# Side-chain swaps in an antibody against an HNH endonuclease

The target was an HNH endonuclease from Thermaceae: MSWREVLVIHKTLRGIGWESLLVDRGESGYRNEFLPDGRIVYPGEGLRGNQQPTGGNRILLEAYADKRPMRVFAREGPNRWCDLGKYRVEKVQYSWLPPERRYIYRFTLTPELSTDYESKLWL

The starting antibody Fv, numbered sequentially along each chain, was: VH: EVQLLESGGGLEQPGGSLRLSCVVSGFNLGWDPMNWVRQAPGKGLEWVAIIADDETDIYHADSVKGRFTISRDDSKNTLFLQMNNLRAEDTAVYYCTTEVFLPREIDSFFWGQGTLVTVSS VL: DIVMTQSPLSLPVSPGEPASISCRSTQSLLRYDTSDVDWYLQKPGQSPQLLIYLAEKRLSGVPDRFSGSGSGTYFTLKISRVEAEDFGVYYCVQNLQPPGTFGQGTKLEIK

Predicted structure:
């Protein structure tokens, strides 16, 4: 997908939108952690100082509380994005980041199984 | 802070050549699409070229196709516009611009200050 | 190419008055449910700066006196109360088909 195709769906120039969020490989200064089980540890908004429960962080906190799915778009190169599908915010942590000497949010995102997939599970 | 600085403009004769440079700071070039946009004196903005990938995703406006070539050198963090067979209608201020992806922060659009190209006999 | 046509090309206003600028495209700019149109301001002696994206969304830091609206082929930028820093040339641009194409510009100038 091109960036403009993503932007029309994501509907904001910010990385965290109402129902979607953007990930990269750290080029933006945010370091996502991709877990072996397919979950993503997504750092909150704010590159300096203690992160606050405002802006994008508020959106993700509310998505956690409301169990609202979040579509994840990953940048794979210049003007090239991949739609990773829907995730839910499974866990929220606000914890000390020793190298940067500040508190940050860590949002654990888990892939959302479709209702059709769940209804077709034979186990 | 992201900054874009154009250079290489000047006075040239029709049929001449110029090479414009845009030095990027505060961000590593190679991750975001880069554009050249020009503005003739007293006129509006005109898109000239885009490079989104160094080999496979390059576009030029029909008015400059075959004469101008956009390129970049990631090791120098620099965008280029090679302008050959210059015409009087190429007289303009040339801006480099990019849509820099900065997730979770602010503004993702940056423009240089521009460099003047004058083509006259 | 998609042609973007702005009106008016010159708009004299006094500070404190409202202003309205229109932009019309030769074809629909709708992508999914959203029109892919941006608005720029170029102040005298400066590079263009983004004000509005996706027809209606204000860029962070842009005052709320600026608003964008429109659908399909017709778009409007409104300034509820013009201030001294608002004078310059306003451009609409389509991003539906690369490369983007700009309108001719509207010069907002002191009456």
């Amino acid at each position: 997908m091109s960036w403009r195709e993503v932007l029309v769906i994501h509907k904001t120039l910010r990385g965290i939108g109402w129902e979607s969020l953007l990930v990269d490989r750290g080029e933006s200064g945010y370091r996502n952690e991709f877990l072996p089980d397919g979950r993503i540890v997504y750092p909150g908004e704010g590159l300096r100082g203690n992160q606050q429960p405002t802006g994008g962080n508020r959106i993700l906190l509310e998505a956690y509380a409301d169990k609202r799915p979040m579509r994840v778009f990953a940048r794979e190169g210049p003007n090239r994005w991949c739609d990773l599908g829907k995730y839910r915010v499974e866990k929220v942590q606000y914890s000390w980041l020793p190298p940067e000497r500040r508190y940050i949010y860590r949002f654990t995102l888990t892939p959302e199984l479709s209702t059709d997939y769940e209804s077709k599970l034979w186990l | 802070e992201v900054q874009l600085l154009e250079s290489g403009g000047g006075l040239e004769q029709p049929g001449g050549s110029l090479r414009l440079s845009c030095v990027v700071s505060g961000f590593n070039l190679g991750w975001d699409p880069m554009n050249w946009v020009r503005q003739a004196p007293g006129k509006g903005l005109e898109w000239v070229a885009i490079i989104a990938d160094d080999e496979t995703d390059i576009y030029h406006a029909d008015s400059v196709k075959g004469r101008f070539t956009i390129s970049r050198d990631d090791s120098k963090n620099t965008l280029f516009l090679q302008m050959n067979n210059l015409r009087a209608e190429d007289t303009a201020v040339y801006y480099c611009t990019t849509e820099v992806f900065l997730p979770r922060e602010i503004d993702s659009f940056f423009w240089g200050q521009g460099t003047l190209v004058t083509v006259s006999s | 190419d998609i042609v973007m046509t702005q009106s008016p090309l010159s708009l004299p206003v006094s500070p404190g008055e409202p202003a309205s600028i229109s932009c019309r495209s030769t074809q629909s700019l709708l992508r999914y449910d959203t029109s892919d149109v941006d608005w720029y301001l170029q102040k005298p002696g400066q590079s263009p700066q983004l004000l509005i994206y996706l027809a209606e969304k204000r860029l962070s830091g842009v005052p709320d006196r600026f608003s964008g609206s429109g659908s399909g082929t017709y778009f409007t930028l409104k300034i509820s109360r013009v201030e001294a820093e608002d004078f310059g040339v306003y451009y609409c641009v389509q991003n539906l088909q690369p490369p983007g194409t700009f309108g001719q510009g509207t010069k907002l100038e002191i009456k």

All structures and binding effects were computed rather than measured, and they may be mistaken.

## Trial 1

When heavy-chain A52Y + F101W and light-chain Y32R were introduced, predicted binding improved. In CDR-H3, the larger ring of heavy-chain W101 kept target L22, D24 and W81, left R75, and reached G15 and V23, plausibly filling this partly hydrophobic surface better. Heavy-chain Y52 rested against target N79, which alanine had only grazed, while light-chain R32 lay on target V8 and I9 as tyrosine had. No swap could be credited alone, and together they made the working design.

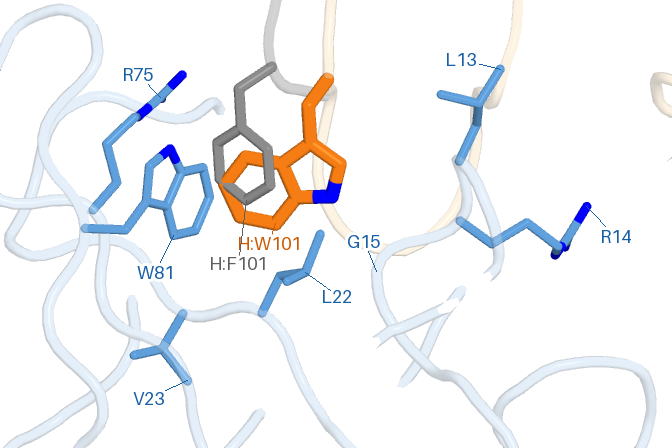
Heavy-chain F101W near target L22, V23 and W81, with the old side chain gray, the new one orange and target residues blue. Here and below, any dashes link polar atoms that lie close in one sampled model; the text follows the consensus of the predictions, so the two can differ.

## Trial 2

With heavy-chain D57S + E105P and light-chain D33Y in place, predicted binding was far weaker than for the working design, and the antibody could not be placed reliably. Light-chain D33 had formed a salt bridge with target K11, which tyrosine cannot do. Heavy-chain E105 had touched target L47, and proline there may have constrained CDR-H3. The swaps were dropped.

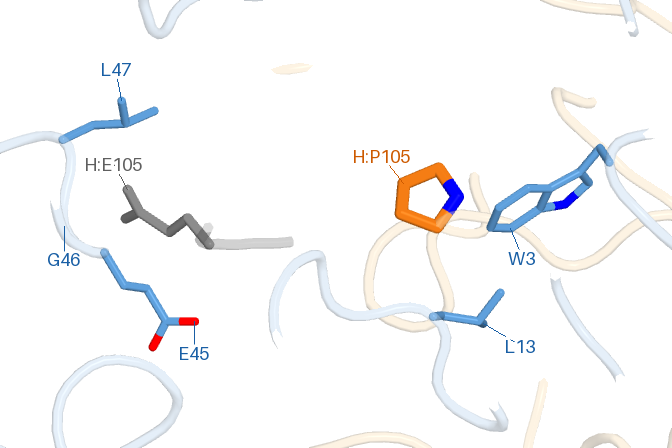
Heavy-chain E105P, laid onto the earlier design's pose, near target E45, G46 and L47.

## Trial 3

For heavy-chain Y52K + D107W, the predicted outcome was a large loss of affinity, with no dependable model of the complex. Lysine removed the ring that had met target N79. Tryptophan put a bulky, rigid group where D107 had touched target R14, perhaps crowding that loop. Neither was kept.

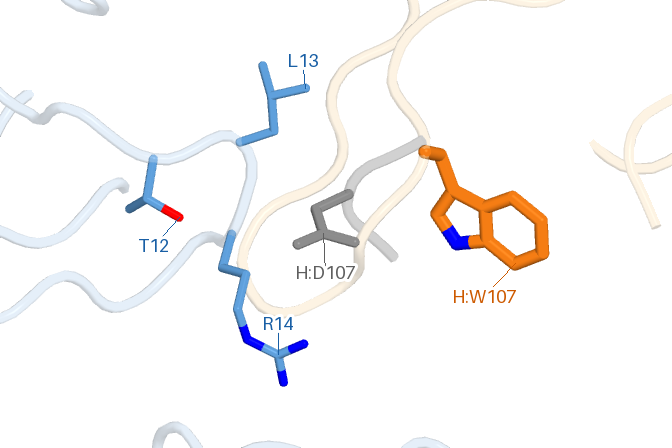
Heavy-chain D107W near target T12, L13 and R14.

## Trial 4

The mutant carrying heavy-chain D32S + Y52L + D57G and light-chain D33V had greatly diminished predicted binding and was set aside. Its placement was uncertain, leaving only the old contacts as a guide. The swaps removed the acidic partners of target R75 (heavy-chain D32) and K11 (light-chain D33), along with the ring beside target N79. Any of these losses could have mattered.

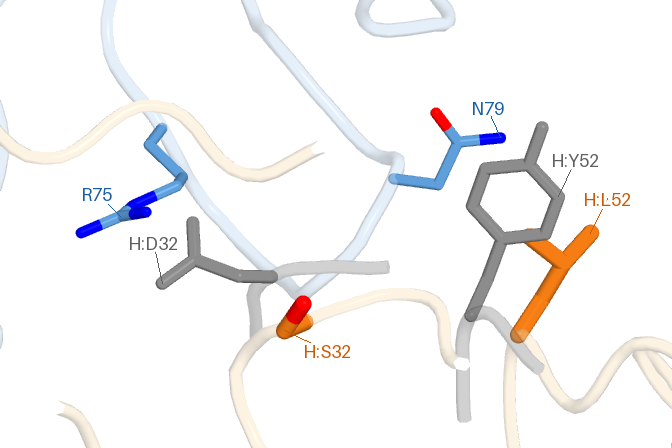
Heavy-chain Y52L and D32S near target R75 and N79.

## Trial 5

With heavy-chain D57E and light-chain T34S applied, binding was predicted to stay about the same. Light-chain S34 retained a hydroxyl, and with it the hydrogen bond to target K11, and still touched V8. Heavy-chain E57 only brushed target N79, as aspartate had. These conservative swaps preserved the local chemistry but were not adopted.

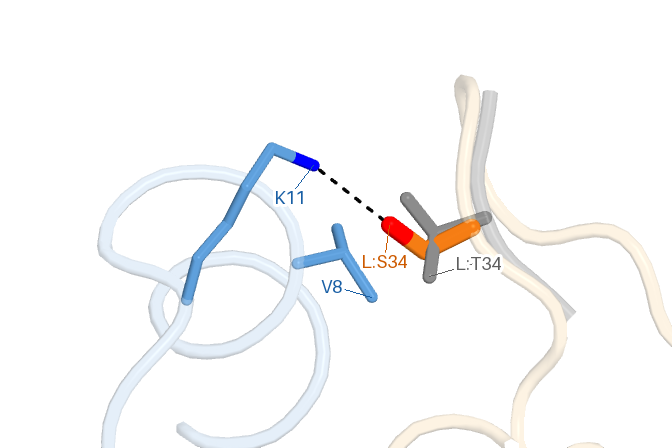
Light-chain T34S near target V8 and K11.

## Trial 6

The model indicated that heavy-chain W31D + R104Y + D107S and light-chain R32G greatly weakened the interface, leaving no trustworthy bound arrangement. Heavy-chain W31 had covered target E27 and the stretch from R75 to P78, a surface too broad for aspartate. Light-chain G32 had no side chain to offer target V8 and I9. The lost surface was a plausible cause, and the set was discarded.

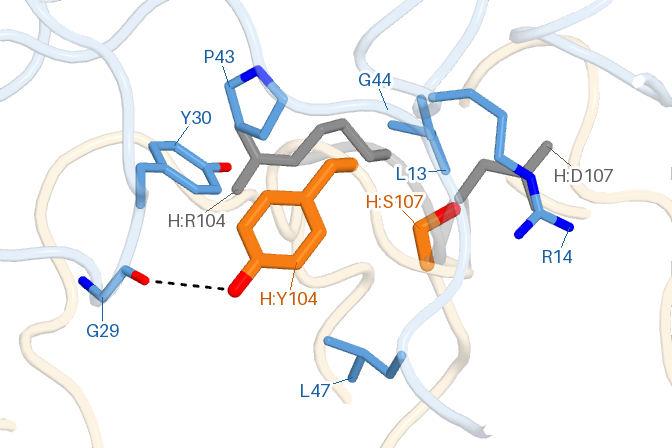
Heavy-chain R104Y and D107S near target L13, R14, Y30 and P43.

## Trial 7

When heavy-chain Y52K + R104F were introduced, predicted binding declined. K52 made no lasting contact, whereas tyrosine had met target N79. F104 kept target Y30 and reached L47, but gave up arginine's contacts from P43 to E45. Heavy-chain W31 also lost target E76 and G77, suggesting a wider shift. The working design stayed as it was.

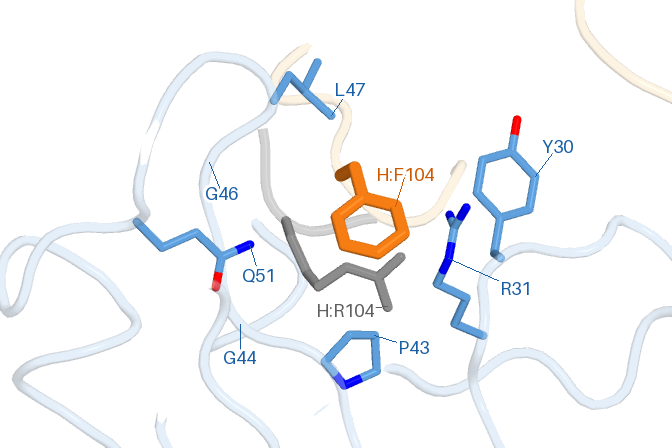
Heavy-chain R104F near target Y30, P43 and L47.

## Trial 8

With heavy-chain E99Q and light-chain R31K + L54H + L59E in place, predicted binding was much weaker, and no convincing complex emerged. Glutamine could not keep the salt bridge between heavy-chain E99 and target R4. Light-chain L54 had nestled against target L7, V8 and K11, a largely hydrophobic patch that probably suited polar histidine less well. None was carried forward.

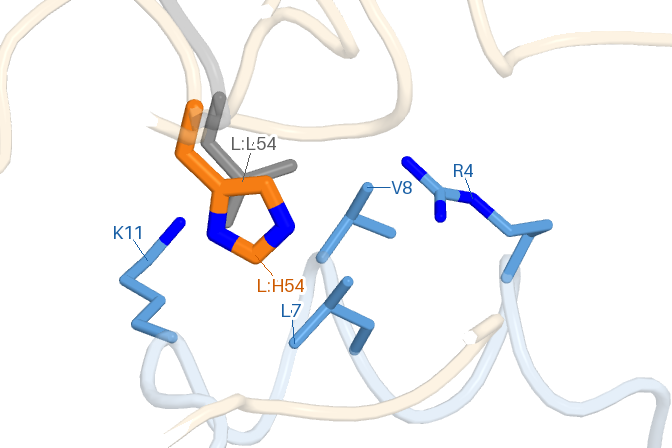
Light-chain L54H, laid onto the earlier design's pose, near target L7, V8 and K11.

## Trial 9

For heavy-chain W31D and light-chain K57N, the prediction was a large loss of affinity, with the binding geometry unresolved. As in trial 6, aspartate replaced a broad ring and may have brought negative charge close to target E27 and E76. Light-chain K57 had lain against target K11, so its loss could also have contributed. Both swaps were dropped.

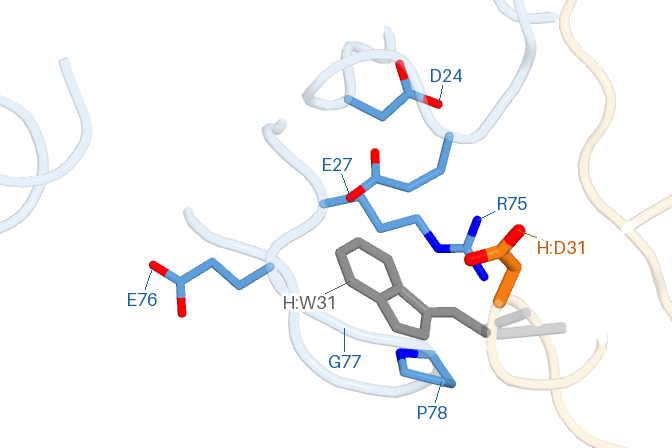
Heavy-chain W31D near target E27 and R75 to P78.

## Trial 10

The mutant carrying light-chain D38S + P98D showed enhanced predicted binding and became the working design. Position 38 lost a marginal contact with target R4, and position 98, in CDR-L3, had no persistent contact before or after. Heavy-chain W101 gained target W3 but lost G15, V23 and D24. The contacts did not explain the improvement.

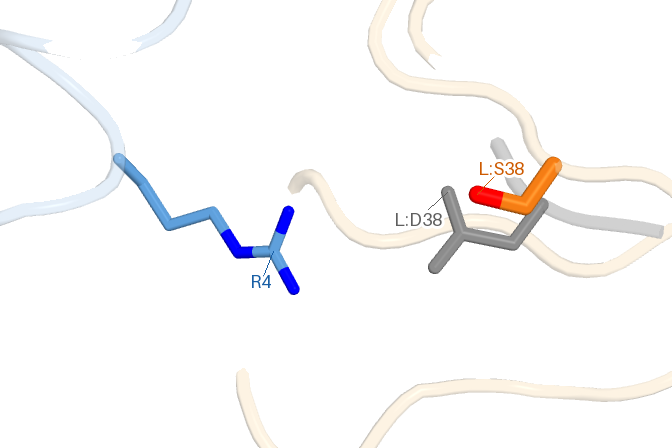
Light-chain D38S near target R4.

## Trial 11

With heavy-chain D53W + D107Y applied, predicted binding was sharply reduced, and the antibody's position was in doubt. The aspartates had touched target P78 and L13, respectively. Aromatic rings can suit such nonpolar partners, but there may have been too little room, as was suspected for heavy-chain W107 in trial 3. The pair was not retained.

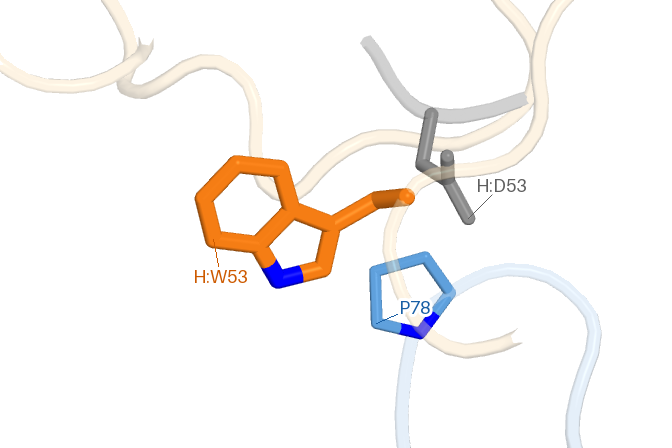
Heavy-chain D53W near target P78.

## Trial 12

The model indicated that heavy-chain R104G + D107M strengthened the interface. G104 gave up arginine's contact with target Y30 and sat lightly beside G44 to G46. Where aspartate had only touched target L13, M107 reached W3 and formed a backbone-to-backbone hydrogen bond with L13. Flexible, nonpolar methionine plausibly fitted this spot, while glycine may have let CDR-H3 settle. The pair entered the working design, their separate contributions unknown.

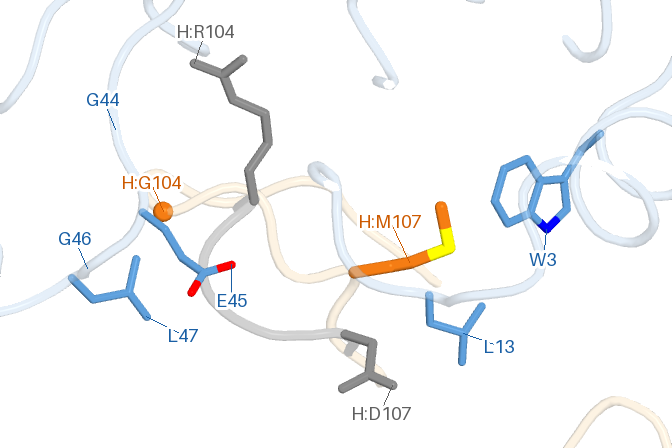
Heavy-chain R104G and D107M, with the old binder laid onto the new pose, near target W3, L13 and G44 to G46.

## Trial 13

When heavy-chain D32Y + W101T were introduced, predicted binding declined. Y32 still touched target R75 but could not form aspartate's salt bridge. T101 met target W3 and made a backbone hydrogen bond to R75, yet lost tryptophan's contacts with G15 and L22. Threonine was probably too small to cover that surface, and both swaps were left behind.

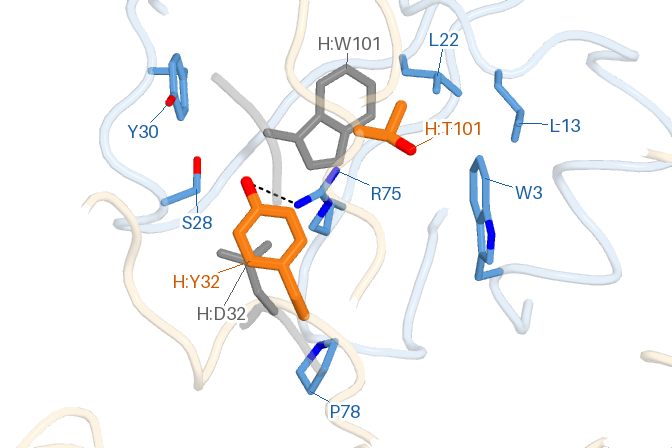
Heavy-chain W101T and D32Y near target W3, L22 and R75.

## Trial 14

With heavy-chain L102R + E105L and light-chain D36T + G100S in place, predicted binding was stronger, and this became the working design. Heavy-chain L105 kept the backbone hydrogen bond to target G15 and gained Y30 and L47. It also removed a negative charge near target E45, likely easing repulsion. Heavy-chain R102 hydrogen-bonded to the backbone of target S28, although its charge lay close to R75.

Light-chain T36 surrendered a salt bridge to target R4, while light-chain S100 added a hydrogen bond to that arginine. The bridge between heavy-chain D32 and target R75 also disappeared, so the set evidently could do without either bridge.

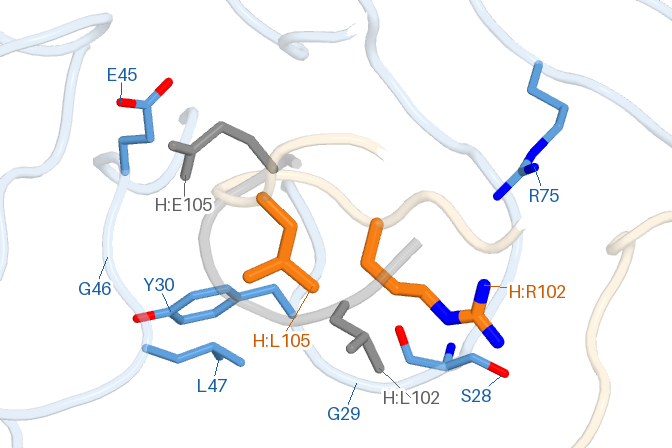
Heavy-chain E105L and L102R near target S28, Y30, E45, L47 and R75.

## Trial 15

For heavy-chain W31Y + P103T + F109Y and light-chain T34S, the predicted outcome was a loss of affinity. Heavy-chain Y31 covered target R75 to P78 but no longer R25 and G26. Heavy-chain T103 gained hydrogen bonds to target N32 and the D24 backbone but lost Y30, and heavy-chain Y109 loosened its contact with target L13. Light-chain S34 preserved its contacts. The new hydrogen bonds apparently did not repay the lost packing, and the set was dropped.

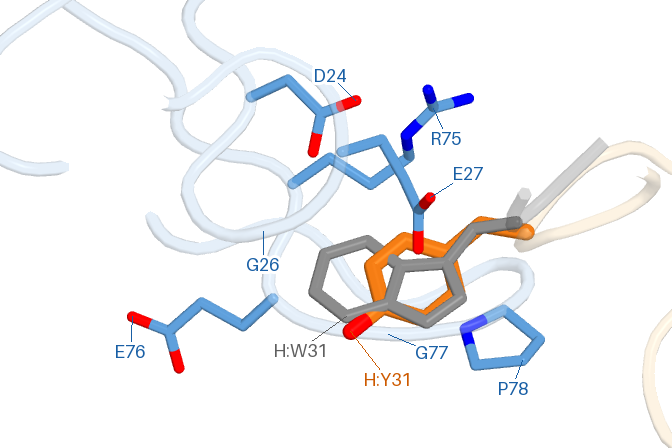
Heavy-chain W31Y near target G26 and R75 to P78.

## Trial 16

The mutant carrying heavy-chain W31Y + G104R and light-chain K57Y had greatly diminished predicted binding and was not kept. Heavy-chain Y31 again lost target R25 and G26, while light-chain Y57 still touched target K11. Heavy-chain R104 engaged target Y30, but heavy-chain W101 lost G15, V23 and D24. Restoring a long side chain at 104 may have displaced CDR-H3.

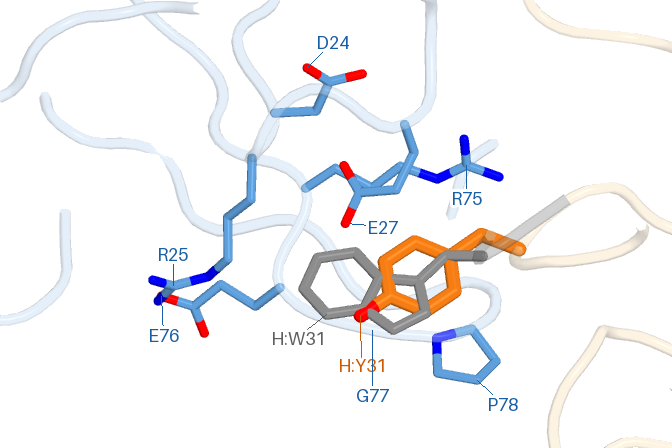
Heavy-chain W31Y near target R25, E27 and R75 to P78.

## Trial 17

With heavy-chain G104F and light-chain Q97W applied, predicted binding was reduced, and the working design stood. Heavy-chain F104 reached target R31, P43 and L47, but its neighbor P103 lost target Y30. Light-chain W97, like glutamine, only skimmed target R4. Bulk at heavy-chain 104 again seemed to come at the expense of nearby contacts.

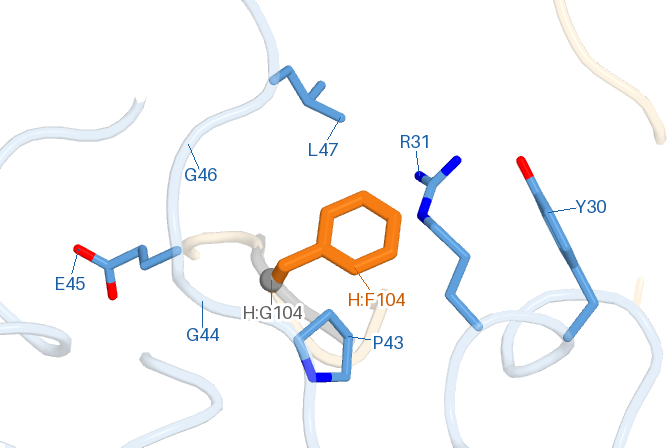
Heavy-chain G104F near target Y30, R31, P43 and L47.

## What the predictions favored

The best design came from trial 14, with far stronger predicted binding than the start and a confidently modelled interface. It carried heavy-chain A52Y + F101W + L102R + R104G + E105L + D107M and light-chain Y32R + D36T + D38S + P98D + G100S.

Its sequence was: VH: EVQLLESGGGLEQPGGSLRLSCVVSGFNLGWDPMNWVRQAPGKGLEWVAIIYDDETDIYHADSVKGRFTISRDDSKNTLFLQMNNLRAEDTAVYYCTTEVWRPGLIMSFFWGQGTLVTVSS VL: DIVMTQSPLSLPVSPGEPASISCRSTQSLLRRDTSTVSWYLQKPGQSPQLLIYLAEKRLSGVPDRFSGSGSGTYFTLKISRVEAEDFGVYYCVQNLQDPSTFGQGTKLEIK

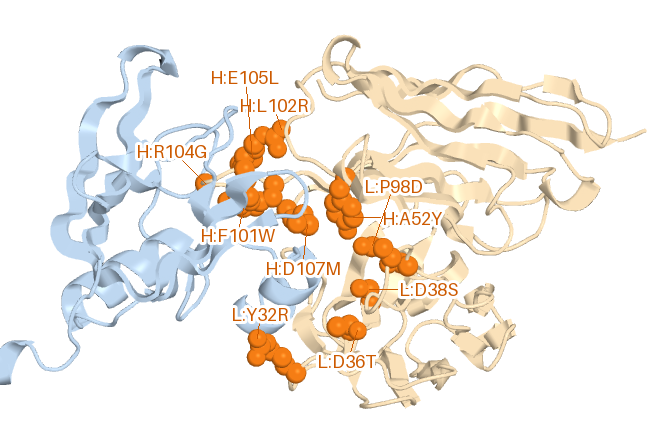
The whole final complex, with the target pale blue, the binder pale orange and side chains that differ from the start shown as orange spheres.

Because swaps always came in groups, each preference remained an inference. On the heavy chain, the predictions favored broad aromatic side chains: W31 over target R25, G26 and R75 to P78, W101 against target L22 to D24 and W81, and Y52 beside target N79. The rest of CDR-H3 did best with R102 at target S28, compact P103 and G104, and nonpolar L105, M107 and F109 meeting target Y30, L47, W3 and L13.

On the light chain, the favored design placed L54 against target L7 and K11, and R31 and R32 along the helix around target V8. Target K11 was met by the charge of light-chain D33 and a hydroxyl at position 34. Target R4 was held by light-chain N95, S100 and D98, which by the final model formed a salt bridge with it.

The predictions argued against shrinking heavy-chain W31 or W101, replacing heavy-chain Y52 or light-chain D33, and putting bulk at heavy-chain 104 or an aromatic ring at heavy-chain 107. They also disfavored an acid facing target E45, and trading close packing for extra hydrogen bonds.